A tyrosine near the end of a target helix, with a run of phenylalanines in a neighbouring loop, gave this site its character: greasy, aromatic and edged with polar groups. The target was a DUF4358 domain-containing protein from Holdemania, and the sequence used may be only one domain of it. The binder was a nanobody. All structures and outcomes here were computed by a predictive model, and none has been tested at the bench. Residues are numbered sequentially along each chain shown, not by an antibody scheme.

Target sequence: MWRIGKIMKKWSVLIAAALMMTGCQSPAADNRSRSVAEVMNQLSQKADPEQTLVDVEADQIDAFYFFEQGEVLEQQLKMASDTRADQIAVFEVAHPDQARKVIESSLEAMQQQNANYFPEEAAKLKQACIMNKGAIFAVVVGEAADAVCSAGLE

Starting binder sequence: QVQLVESGGGLVQAGGSLRLSCTASGYKVIIPIYAWYRQAPGKERELVAAIGILGGANYADSVKGRFTISRDNTKNTVSLQMDSLKPEDTAVYYCNADAYDRGTKEFLNFWGQGTQVTVSS

Folding the sequences together gives this model.
């Protein structure tokens, strides 16, 4: 029996609410939590400077990352359109203490899917970088993953 | 349950072309990987081509440059364009799909019933 996956369709509303919830004032520096879009932009500049990755449509992200309904407030995914497993994912999550396991399980599933068809890409997925700052989680797969992980999220 | 239905097989002369098609039905699913396999009489089933959700493809060496796999996510279809066919391409061709069940957190693998391709010399 199949479950119908529920996609988080309220992104525009949640984006406005998320910004207000993270609106702690920091007069000396930009200390507020960054949005999914800000983090994606920064990670893309570091890990995909040639802009070879393409945006994945919201209704297709669930094929790769298996968050339950209501657990992701905002998400963006960029992936290669060829056979490379290279990707950047950014999530704002409702429960930060649970999100890493979901991301790890999703990456393991991608590894399993790729192992028979694209074995070098399956190996690359094992080296994924998973980072977070508060409720913002990010995943980088590709040659830049180690460097990005060493730098961390700002 | 996901059901896969192949079409487009048949008899063709060497040097000719066929286009196989496979439609997934049953549930509203996203299928991360489609593949085409083939099995000739007395041989093991072998991978011919695989395609990921964003269109990245891999091919068996024996078909590179002659076969092209493609997919249409809006119609839940995968196709195999087979050009420059050889008698050695004679086989039953099977559509294959990996689907993820979010409820059970399991990958499920589905097969079509197969379509015969016969290439005469």
């Amino acid at each position: 029996m199949w479950r119908i996956g529920k996609i988080m369709k309220k992104w525009s509303v949640l984006i406005a609410a998320a910004l207000m919830m993270t609106g702690c004032q920091s007069p000396a520096a930009d200390n507020r939590s960054r949005s999914v879009a800000e983090v994606m932009n920064q990670l893309s500049q570091k890990a995909d400077p040639e802009q070879t990755l393409v945006d994945v449509e919201a209704d297709q992200i669930d094929a790769f990352y298996f968050f339950e309904q209501g657990e992701v407030l905002e998400q963006q995914l960029k992936m290669a359109s060829d056979t490379r497993a290279d990707q950047i994912a950014v999530f704002e999550v409702a429960h930060p203490d649970q999100a890493r396991k979901v991301i790890e399980s999703s990456l393991e599933a991608m590894q399993q899917q790729n192992a028979n068809y694209f074995p070098e890409e399956a190996a690359k997925l094992k080296q994924a970088c998973i980072m977070n700052k508060g409720a913002i989680f990010a995943v980088v797969v590709g040659e830049a993953a180690d460097a990005v992980c060493s730098a961390g999220l700002e | 349950q996901v059901q896969l239905v192949e079409s487009g097989g048949g008899l063709v002369q060497a040097g000719g072309s066929l286009r196989l098609s496979c439609t997934a039905s049953g549930y509203k699913v996203i299928i991360p990987i489609y593949a085409w396999y083939r099995q000739a009489p007395g041989k093991e089933r072998e991978l011919v081509a695989a395609i990921g959700i964003l269109g990245g493809a891999n091919y068996a060496d024996s078909v590179k440059g002659r076969f092209t796999i493609s997919r249409d996510n809006t119609k839940n279809t995968v196709s195999l364009q087979m050009d420059s066919l050889k008698p050695e391409d004679t086989a039953v061709y099977y559509c294959n799909a990996d689907a993820y069940d979010r409820g059970t957190k399991e990958f499920l693998n589905f097969w079509g019933q197969g379509t015969q391709v016969t290439v005469s010399s």

The tyrosine was the target's Tyr117. In the starting pose, the binder's Ile33, Ala35, Leu47 and Ala50 packed against it, and the side chain of Asn58 hydrogen bonded to its backbone. CDR2 also placed Ile53 on the target's Phe64 and Leu54 on Met79, while the backbone of Gly56 paired with that of Ser81. From CDR3, Tyr100 lay on Phe66, Arg102 reached Asp62, Phe66 and Phe67, and Phe107 covered Ala109, Gln112 and Gln113. Each design below was built on the baseline, meaning the best binder up to that point.

The first design carried Ala99 to Gly, in CDR3. Bearing this replacement, the binder was predicted to bind the target with about the same strength, and the baseline stayed as it was. Ala99 had made no steady contact with the target, and Gly99 only grazed Gln113. Removing so small a side chain from a spot that did little probably mattered little.

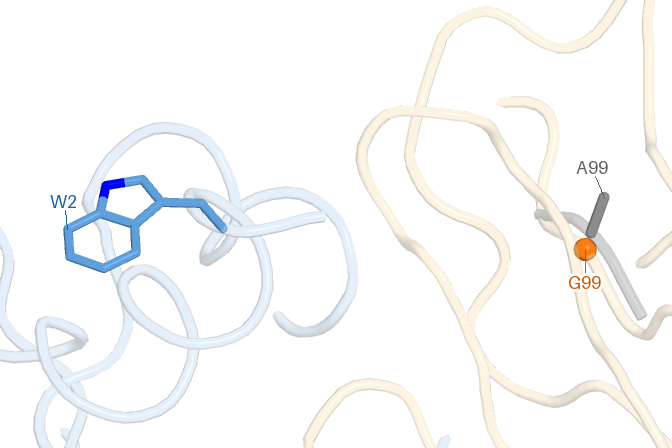
Ala99 to Gly in the binder's CDR3, with the target's Trp2 drawn. Each close-up shows one of several predicted models, with close polar atoms joined by dashes; only those that persist from model to model count as bonds in the text.

The next design combined Pro32 to Thr in CDR1 with Ile53 to Leu in CDR2. According to the prediction, this variant bound the target better than the baseline, and it became the new baseline. Pro32 had packed on the target's Gln113, whereas Thr32 hydrogen bonded to it. Leu53 kept Phe64 and added Gln60. A polar side chain facing a glutamine is a likely part of the gain, but the two replacements were not separated.

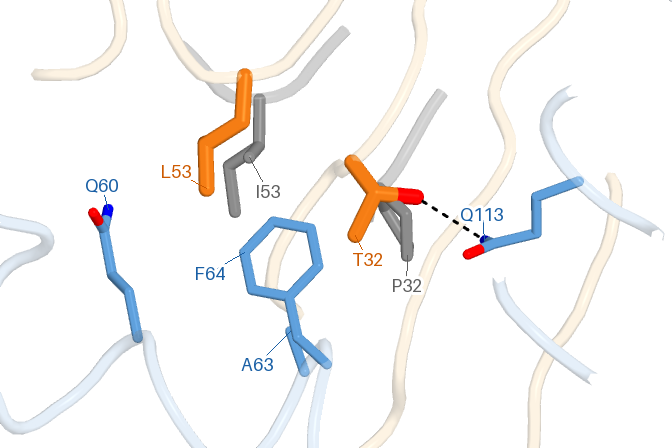
Pro32 to Thr and Ile53 to Leu in the binder, near the target's Gln60, Ala63, Phe64 and Gln113.

Then came Thr32 to Ile with Gly56 to Ala. Introducing the pair was predicted to decrease the binder's affinity for the target by a large margin, so the baseline was kept. Thr32 had hydrogen bonded to Gln113, which isoleucine's side chain cannot do, and Gly56 had paired backbone to backbone with Ser81. Neither new residue was placed confidently, so the contacts could not show which one did the harm.

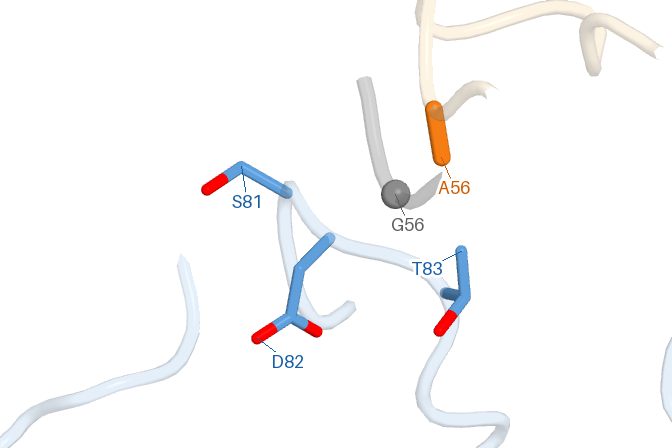
Gly56 to Ala in the binder's CDR2, beside the target's Ser81, Asp82 and Thr83.

Another design paired Thr32 to Tyr with Leu53 to Val. Bearing both replacements, the binder was predicted to bind the target less strongly, and the baseline stood. Tyr32 actually gained contacts, packing on Ala63, Phe66 and Gln113 and hydrogen bonding to the backbone of Ala63. Val53 kept Phe64 but lost Gln60, and Asp98 lost its hydrogen bond to Tyr117. The mixed contacts did not settle the cause.

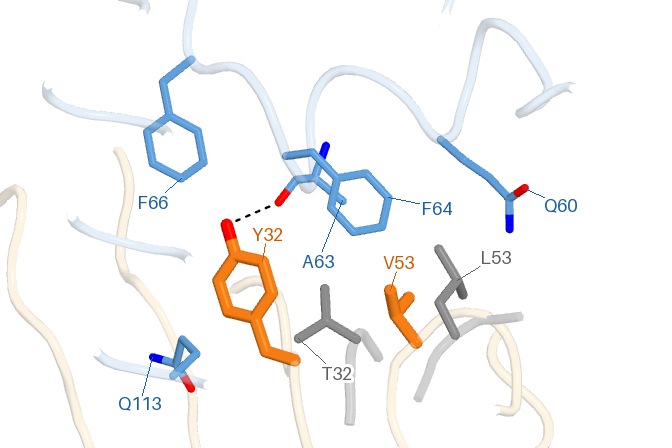
Thr32 to Tyr and Leu53 to Val in the binder, around the target's Gln60, Ala63, Phe64, Phe66 and Gln113.

Gly56 to Leu was tried alone. According to the prediction, this variant bound the target far worse than the baseline, which was retained. Gly56 had no side chain and met Ser81 through its backbone; Leu56 could not be placed with confidence. With nothing else changed, the loss belonged to this position, and the likeliest reason is the bulk of the added side chain.

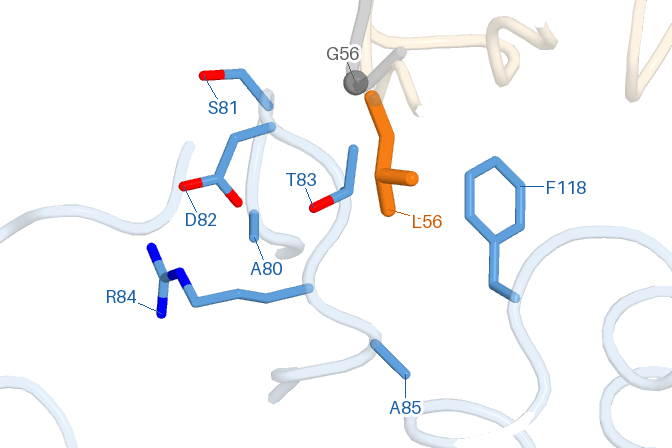
Gly56 to Leu in the binder's CDR2, with the target's Ala80, Ser81, Asp82, Thr83, Arg84, Ala85 and Phe118.

The following design joined Gly56 to Val with two CDR3 replacements, Asp98 to Tyr and Asn109 to Pro. Introducing the three was predicted to decrease affinity for the target greatly, and the baseline did not move. Besides the Gly56 pairing, the old side chain of Asp98 had hydrogen bonded to Tyr117, while Asn109 had only brushed that residue. None of the new side chains had a reliable position, so their shares remained unknown.

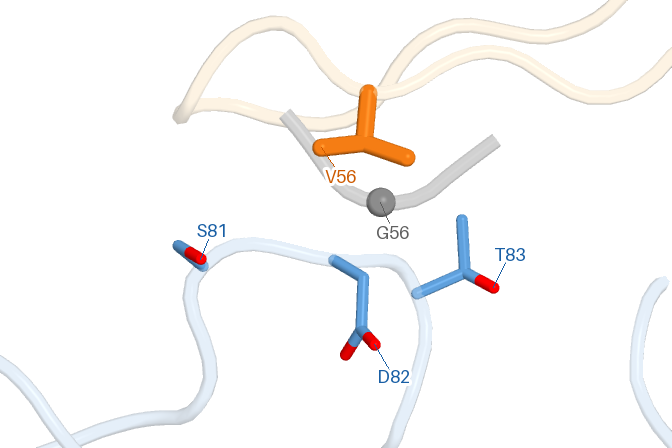
Gly56 to Val in the binder's CDR2, near the target's Ser81, Asp82 and Thr83.

Next, Gly52 to Leu was combined with Gly56 to Ile. Bearing these CDR2 replacements, the binder was predicted to bind the target much less strongly, leaving the baseline in place. Gly52 had made only slight contact with Phe118, and Gly56 had held its backbone pairing with Ser81. Both new side chains were poorly defined; bulk at position 56 was again a plausible cause, though not isolated here.

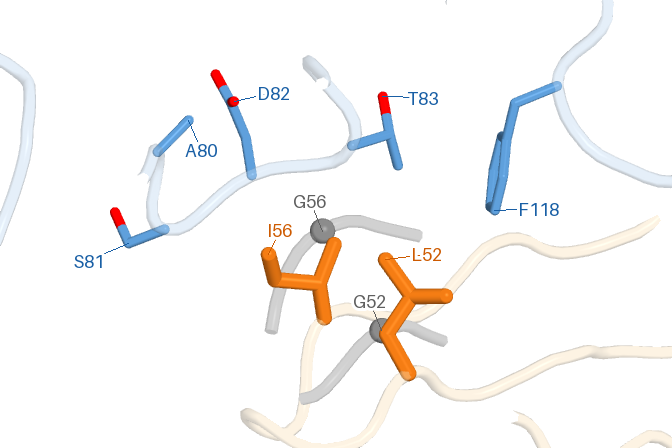
Gly52 to Leu and Gly56 to Ile in the binder, by the target's Ala80, Ser81, Asp82, Thr83 and Phe118.

A further design held Ile30 to Met, in CDR1, and Gly55 to His, in CDR2. According to the prediction, the variant bound the target worse than the baseline, which was kept. Met30 lay on Gln60 and Ala63 just as Ile30 had, and His55 touched Ser81 as lightly as Gly55. The neighbouring Leu54 lost its contact with Ser81, but that alone hardly explained the result.

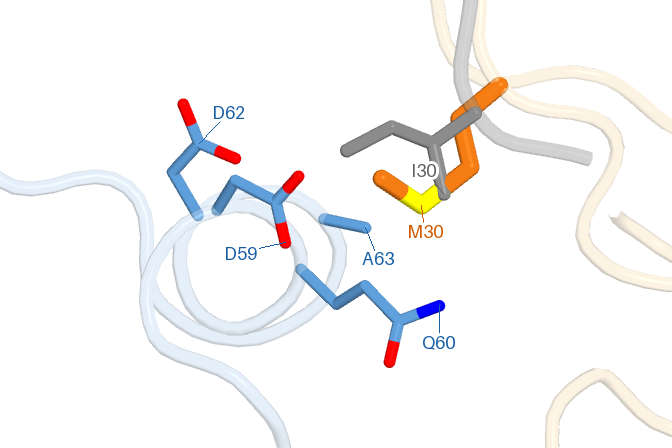
Ile30 to Met in the binder's CDR1, near the target's Asp59, Gln60, Asp62 and Ala63.

The next three replacements were Ile30 to Ser, Leu54 to Tyr and Ala57 to Thr. Introducing them together was predicted to decrease affinity for the target severely, and the baseline remained. Ile30 had covered Gln60 and Ala63, Leu54 had packed on Met79 and Ser81, and Ala57 had lightly touched Thr83 and Phe118. No new side chain was confidently placed, so the contacts did not explain the drop.

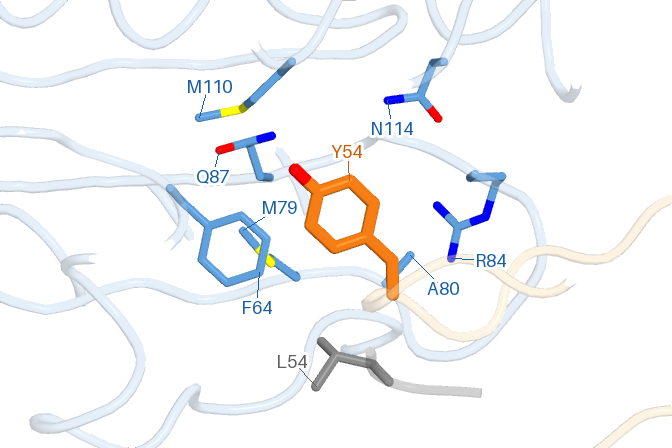
Leu54 to Tyr in the binder's CDR2, among the target's Phe64, Met79, Ala80, Arg84, Gln87, Met110 and Asn114.

Leu53 to Arg was then tried with Leu54 to Met. Bearing this pair, the binder was predicted to bind the target far less strongly, and the baseline was unchanged. Arg53 stayed on Phe64 but left Gln60; Met54 kept Met79, gained Phe64 and lost Ser81. Asn58 and Asp98 both lost hydrogen bonds to Tyr117. A charged side chain probably suited the greasy surface at Phe64 poorly, though methionine's share was unclear.

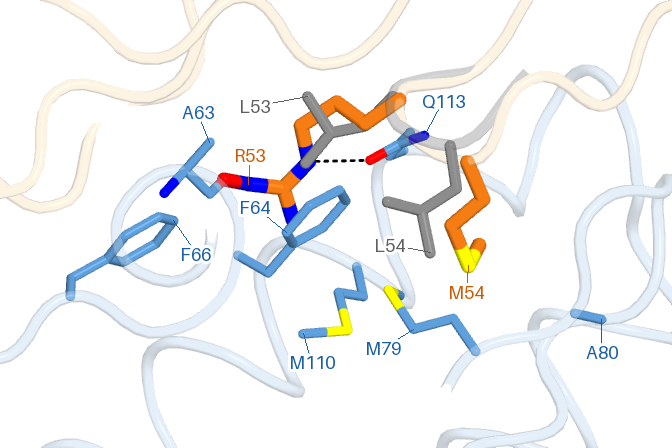
Leu53 to Arg and Leu54 to Met in the binder, with the target's Ala63, Phe64, Phe66, Met79, Ala80, Met110 and Gln113.

Another design put Leu53 to Val together with Phe107 to Arg in CDR3. According to the prediction, it bound the target far worse than the baseline, which stayed. Val53 again kept Phe64 without Gln60. Arg107 still packed on Ala109 and Gln113 but gave up Phe66. Placing a positive charge where an aromatic ring had sat may have contributed, but the pair was never split.

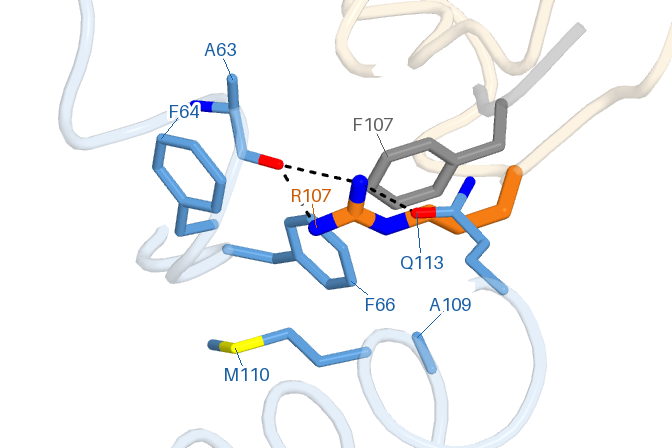
Phe107 to Arg in the binder's CDR3, near the target's Ala63, Phe64, Phe66, Ala109, Met110 and Gln113.

Gly56 to Arg followed, alongside Arg102 to Lys in CDR3. Introducing both was predicted to decrease affinity for the target by a wide margin, and the baseline held. Arg102 had formed a salt bridge with Asp62 and hydrogen bonded to the backbone of Asp59, and Gly56 had paired with Ser81. Neither new side chain was placed reliably. Since lysine keeps the positive charge, the large arginine at position 56 was the more suspect change, but this was not shown.

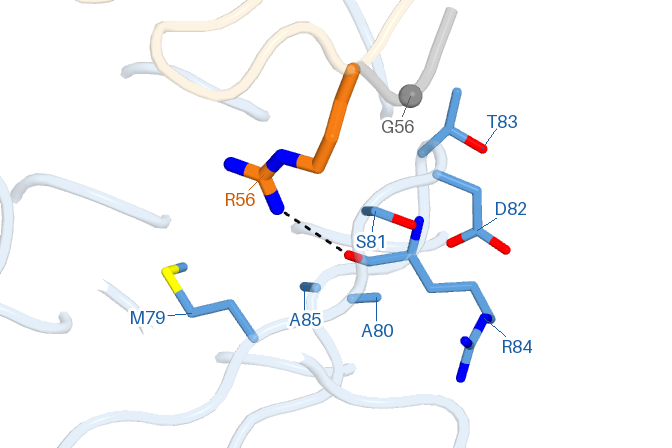
Gly56 to Arg in the binder's CDR2, around the target's Met79, Ala80, Ser81, Asp82, Thr83, Arg84 and Ala85.

Gly52 to Lys was made alone, in CDR2. Bearing this replacement, the binder was predicted to bind the target much more strongly, and it became the new baseline. Where Gly52 had barely met Phe118, Lys52 packed on it and hydrogen bonded to the backbone of Thr83 and Arg84. A long side chain with a polar end probably made use of a spot that glycine left empty.

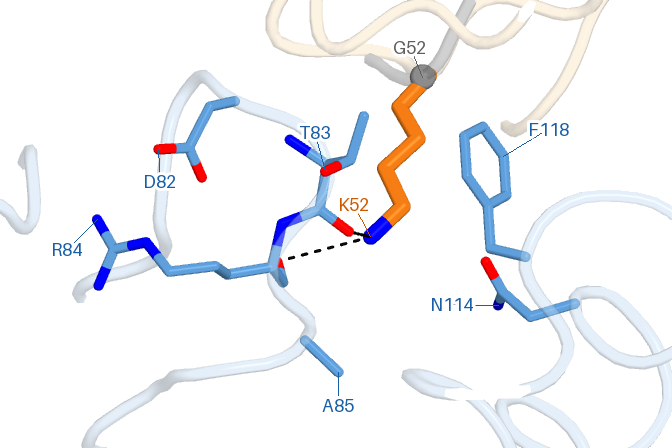
Gly52 to Lys in the binder's CDR2, near the target's Asp82, Thr83, Arg84, Ala85, Asn114 and Phe118.

On that baseline, Ile30 to Thr was joined with Phe107 to Asn. According to the prediction, the variant bound the target better than the baseline and replaced it. Thr30 kept the contact with Ala63. Asn107 gave up Phe66 but hydrogen bonded to Gln112, Gln113 and the backbone of Ala109. A polar amide beside two glutamines was a sensible match, although the credit could not be divided. The binder's Lys105 lost its salt bridge with Glu68.

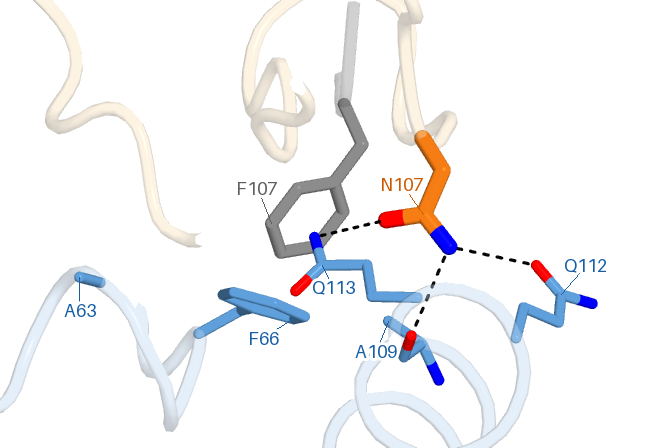
Phe107 to Asn in the binder's CDR3, beside the target's Ala63, Phe66, Ala109, Gln112 and Gln113.

Lys52 to Gly reversed an earlier replacement. Introducing it was predicted to decrease the binder's affinity for the target, and the baseline was kept. Lys52 had hydrogen bonded to Asn114 and to the backbone of Thr83 and Arg84, and had packed on Thr83 and Phe118; Gly52 made no steady contact. Losing those interactions probably accounted for the decline.

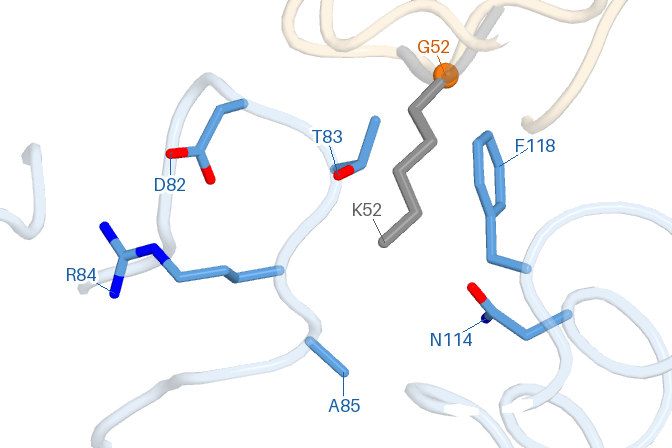
Lys52 to Gly in the binder's CDR2, near the target's Asp82, Thr83, Arg84, Ala85, Asn114 and Phe118.

Thr32 to Asn was also tested alone, in CDR1. Bearing it, the binder was predicted to bind the target with about unchanged strength, so the baseline stayed. Both side chains hydrogen bonded to Gln113; Asn32 added the backbone of Ala63, while Leu53 lost Gln60. One small polar residue had probably done the work of another.

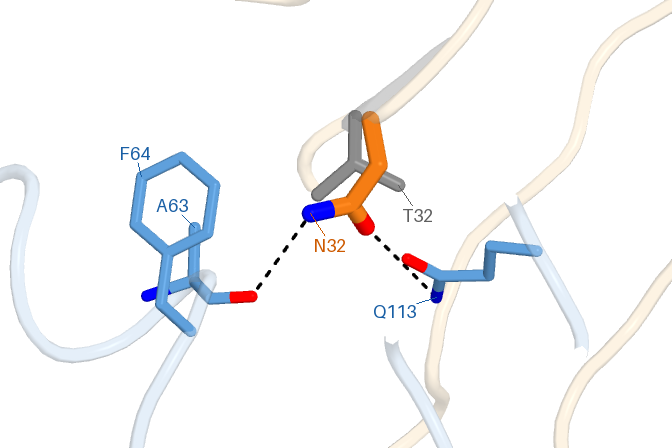
Thr32 to Asn in the binder's CDR1, beside the target's Ala63, Phe64 and Gln113.

One more design combined Asn58 to Asp in CDR2 with Tyr100 to Leu and Leu108 to Val in CDR3. According to the prediction, it bound the target better than the baseline and took its place. Leu100 kept Phe66 and Ala109 and added Phe64, Met110 and Gln113, a likely benefit of a greasy side chain on a greasy patch. Asp58 stayed on Phe118 but lost the hydrogen bond to Tyr117's backbone, and position 108 made no steady contact before or after. The three were not separated.

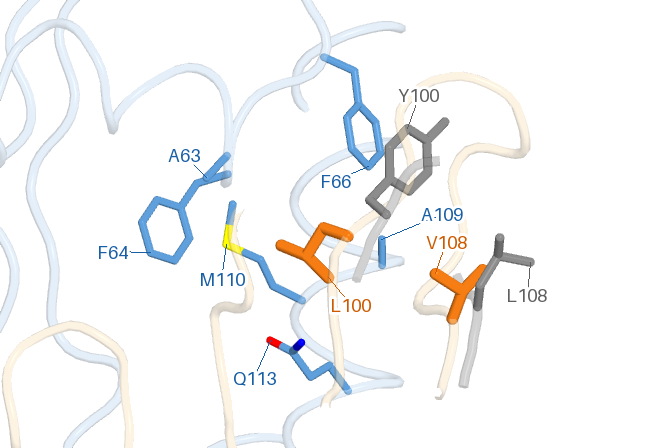
Tyr100 to Leu and Leu108 to Val in the binder's CDR3, with the target's Ala63, Phe64, Phe66, Ala109, Met110 and Gln113.

That last design was the overall best, predicted to bind far more strongly than the starting binder.

Final binder sequence: QVQLVESGGGLVQAGGSLRLSCTASGYKVTITIYAWYRQAPGKERELVAAIKLLGGADYADSVKGRFTISRDNTKNTVSLQMDSLKPEDTAVYYCNADALDRGTKENVNFWGQGTQVTVSS

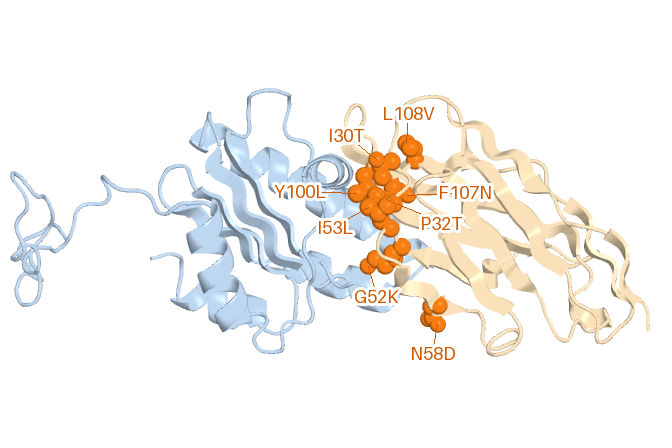
The whole final complex, with the target in pale blue, the binder in pale orange and the side chains that differ from the start as orange spheres.

For this target, the predictions favored a binder that surrounded Tyr117 with small and greasy residues, Ile33, Ala35, Leu47 and Ala50, none of which was varied. The clearest lessons came from CDR2. Position 56 called for glycine: leucine alone was costly, and alanine, valine, isoleucine and arginine all appeared in designs that fell far behind. Position 52 called for lysine, which helped when added alone and was missed when removed. Leucine at 53 and 54 suited Phe64 and Met79, and arginine at 53 is best avoided, though these positions changed only in company.

Elsewhere, a small polar residue at 32 suited Gln113, with threonine and asparagine about equal. Threonine at 30, asparagine at 107 and leucine at 100 all arrived in improved combinations, so their separate worth is unproven; arginine at 107 looked unfavorable, with the same caution. Asp98 and Arg102 are worth keeping for their polar contacts with Tyr117 and the Asp62 to Phe67 stretch, since their replacements were tried only alongside changes at Gly56.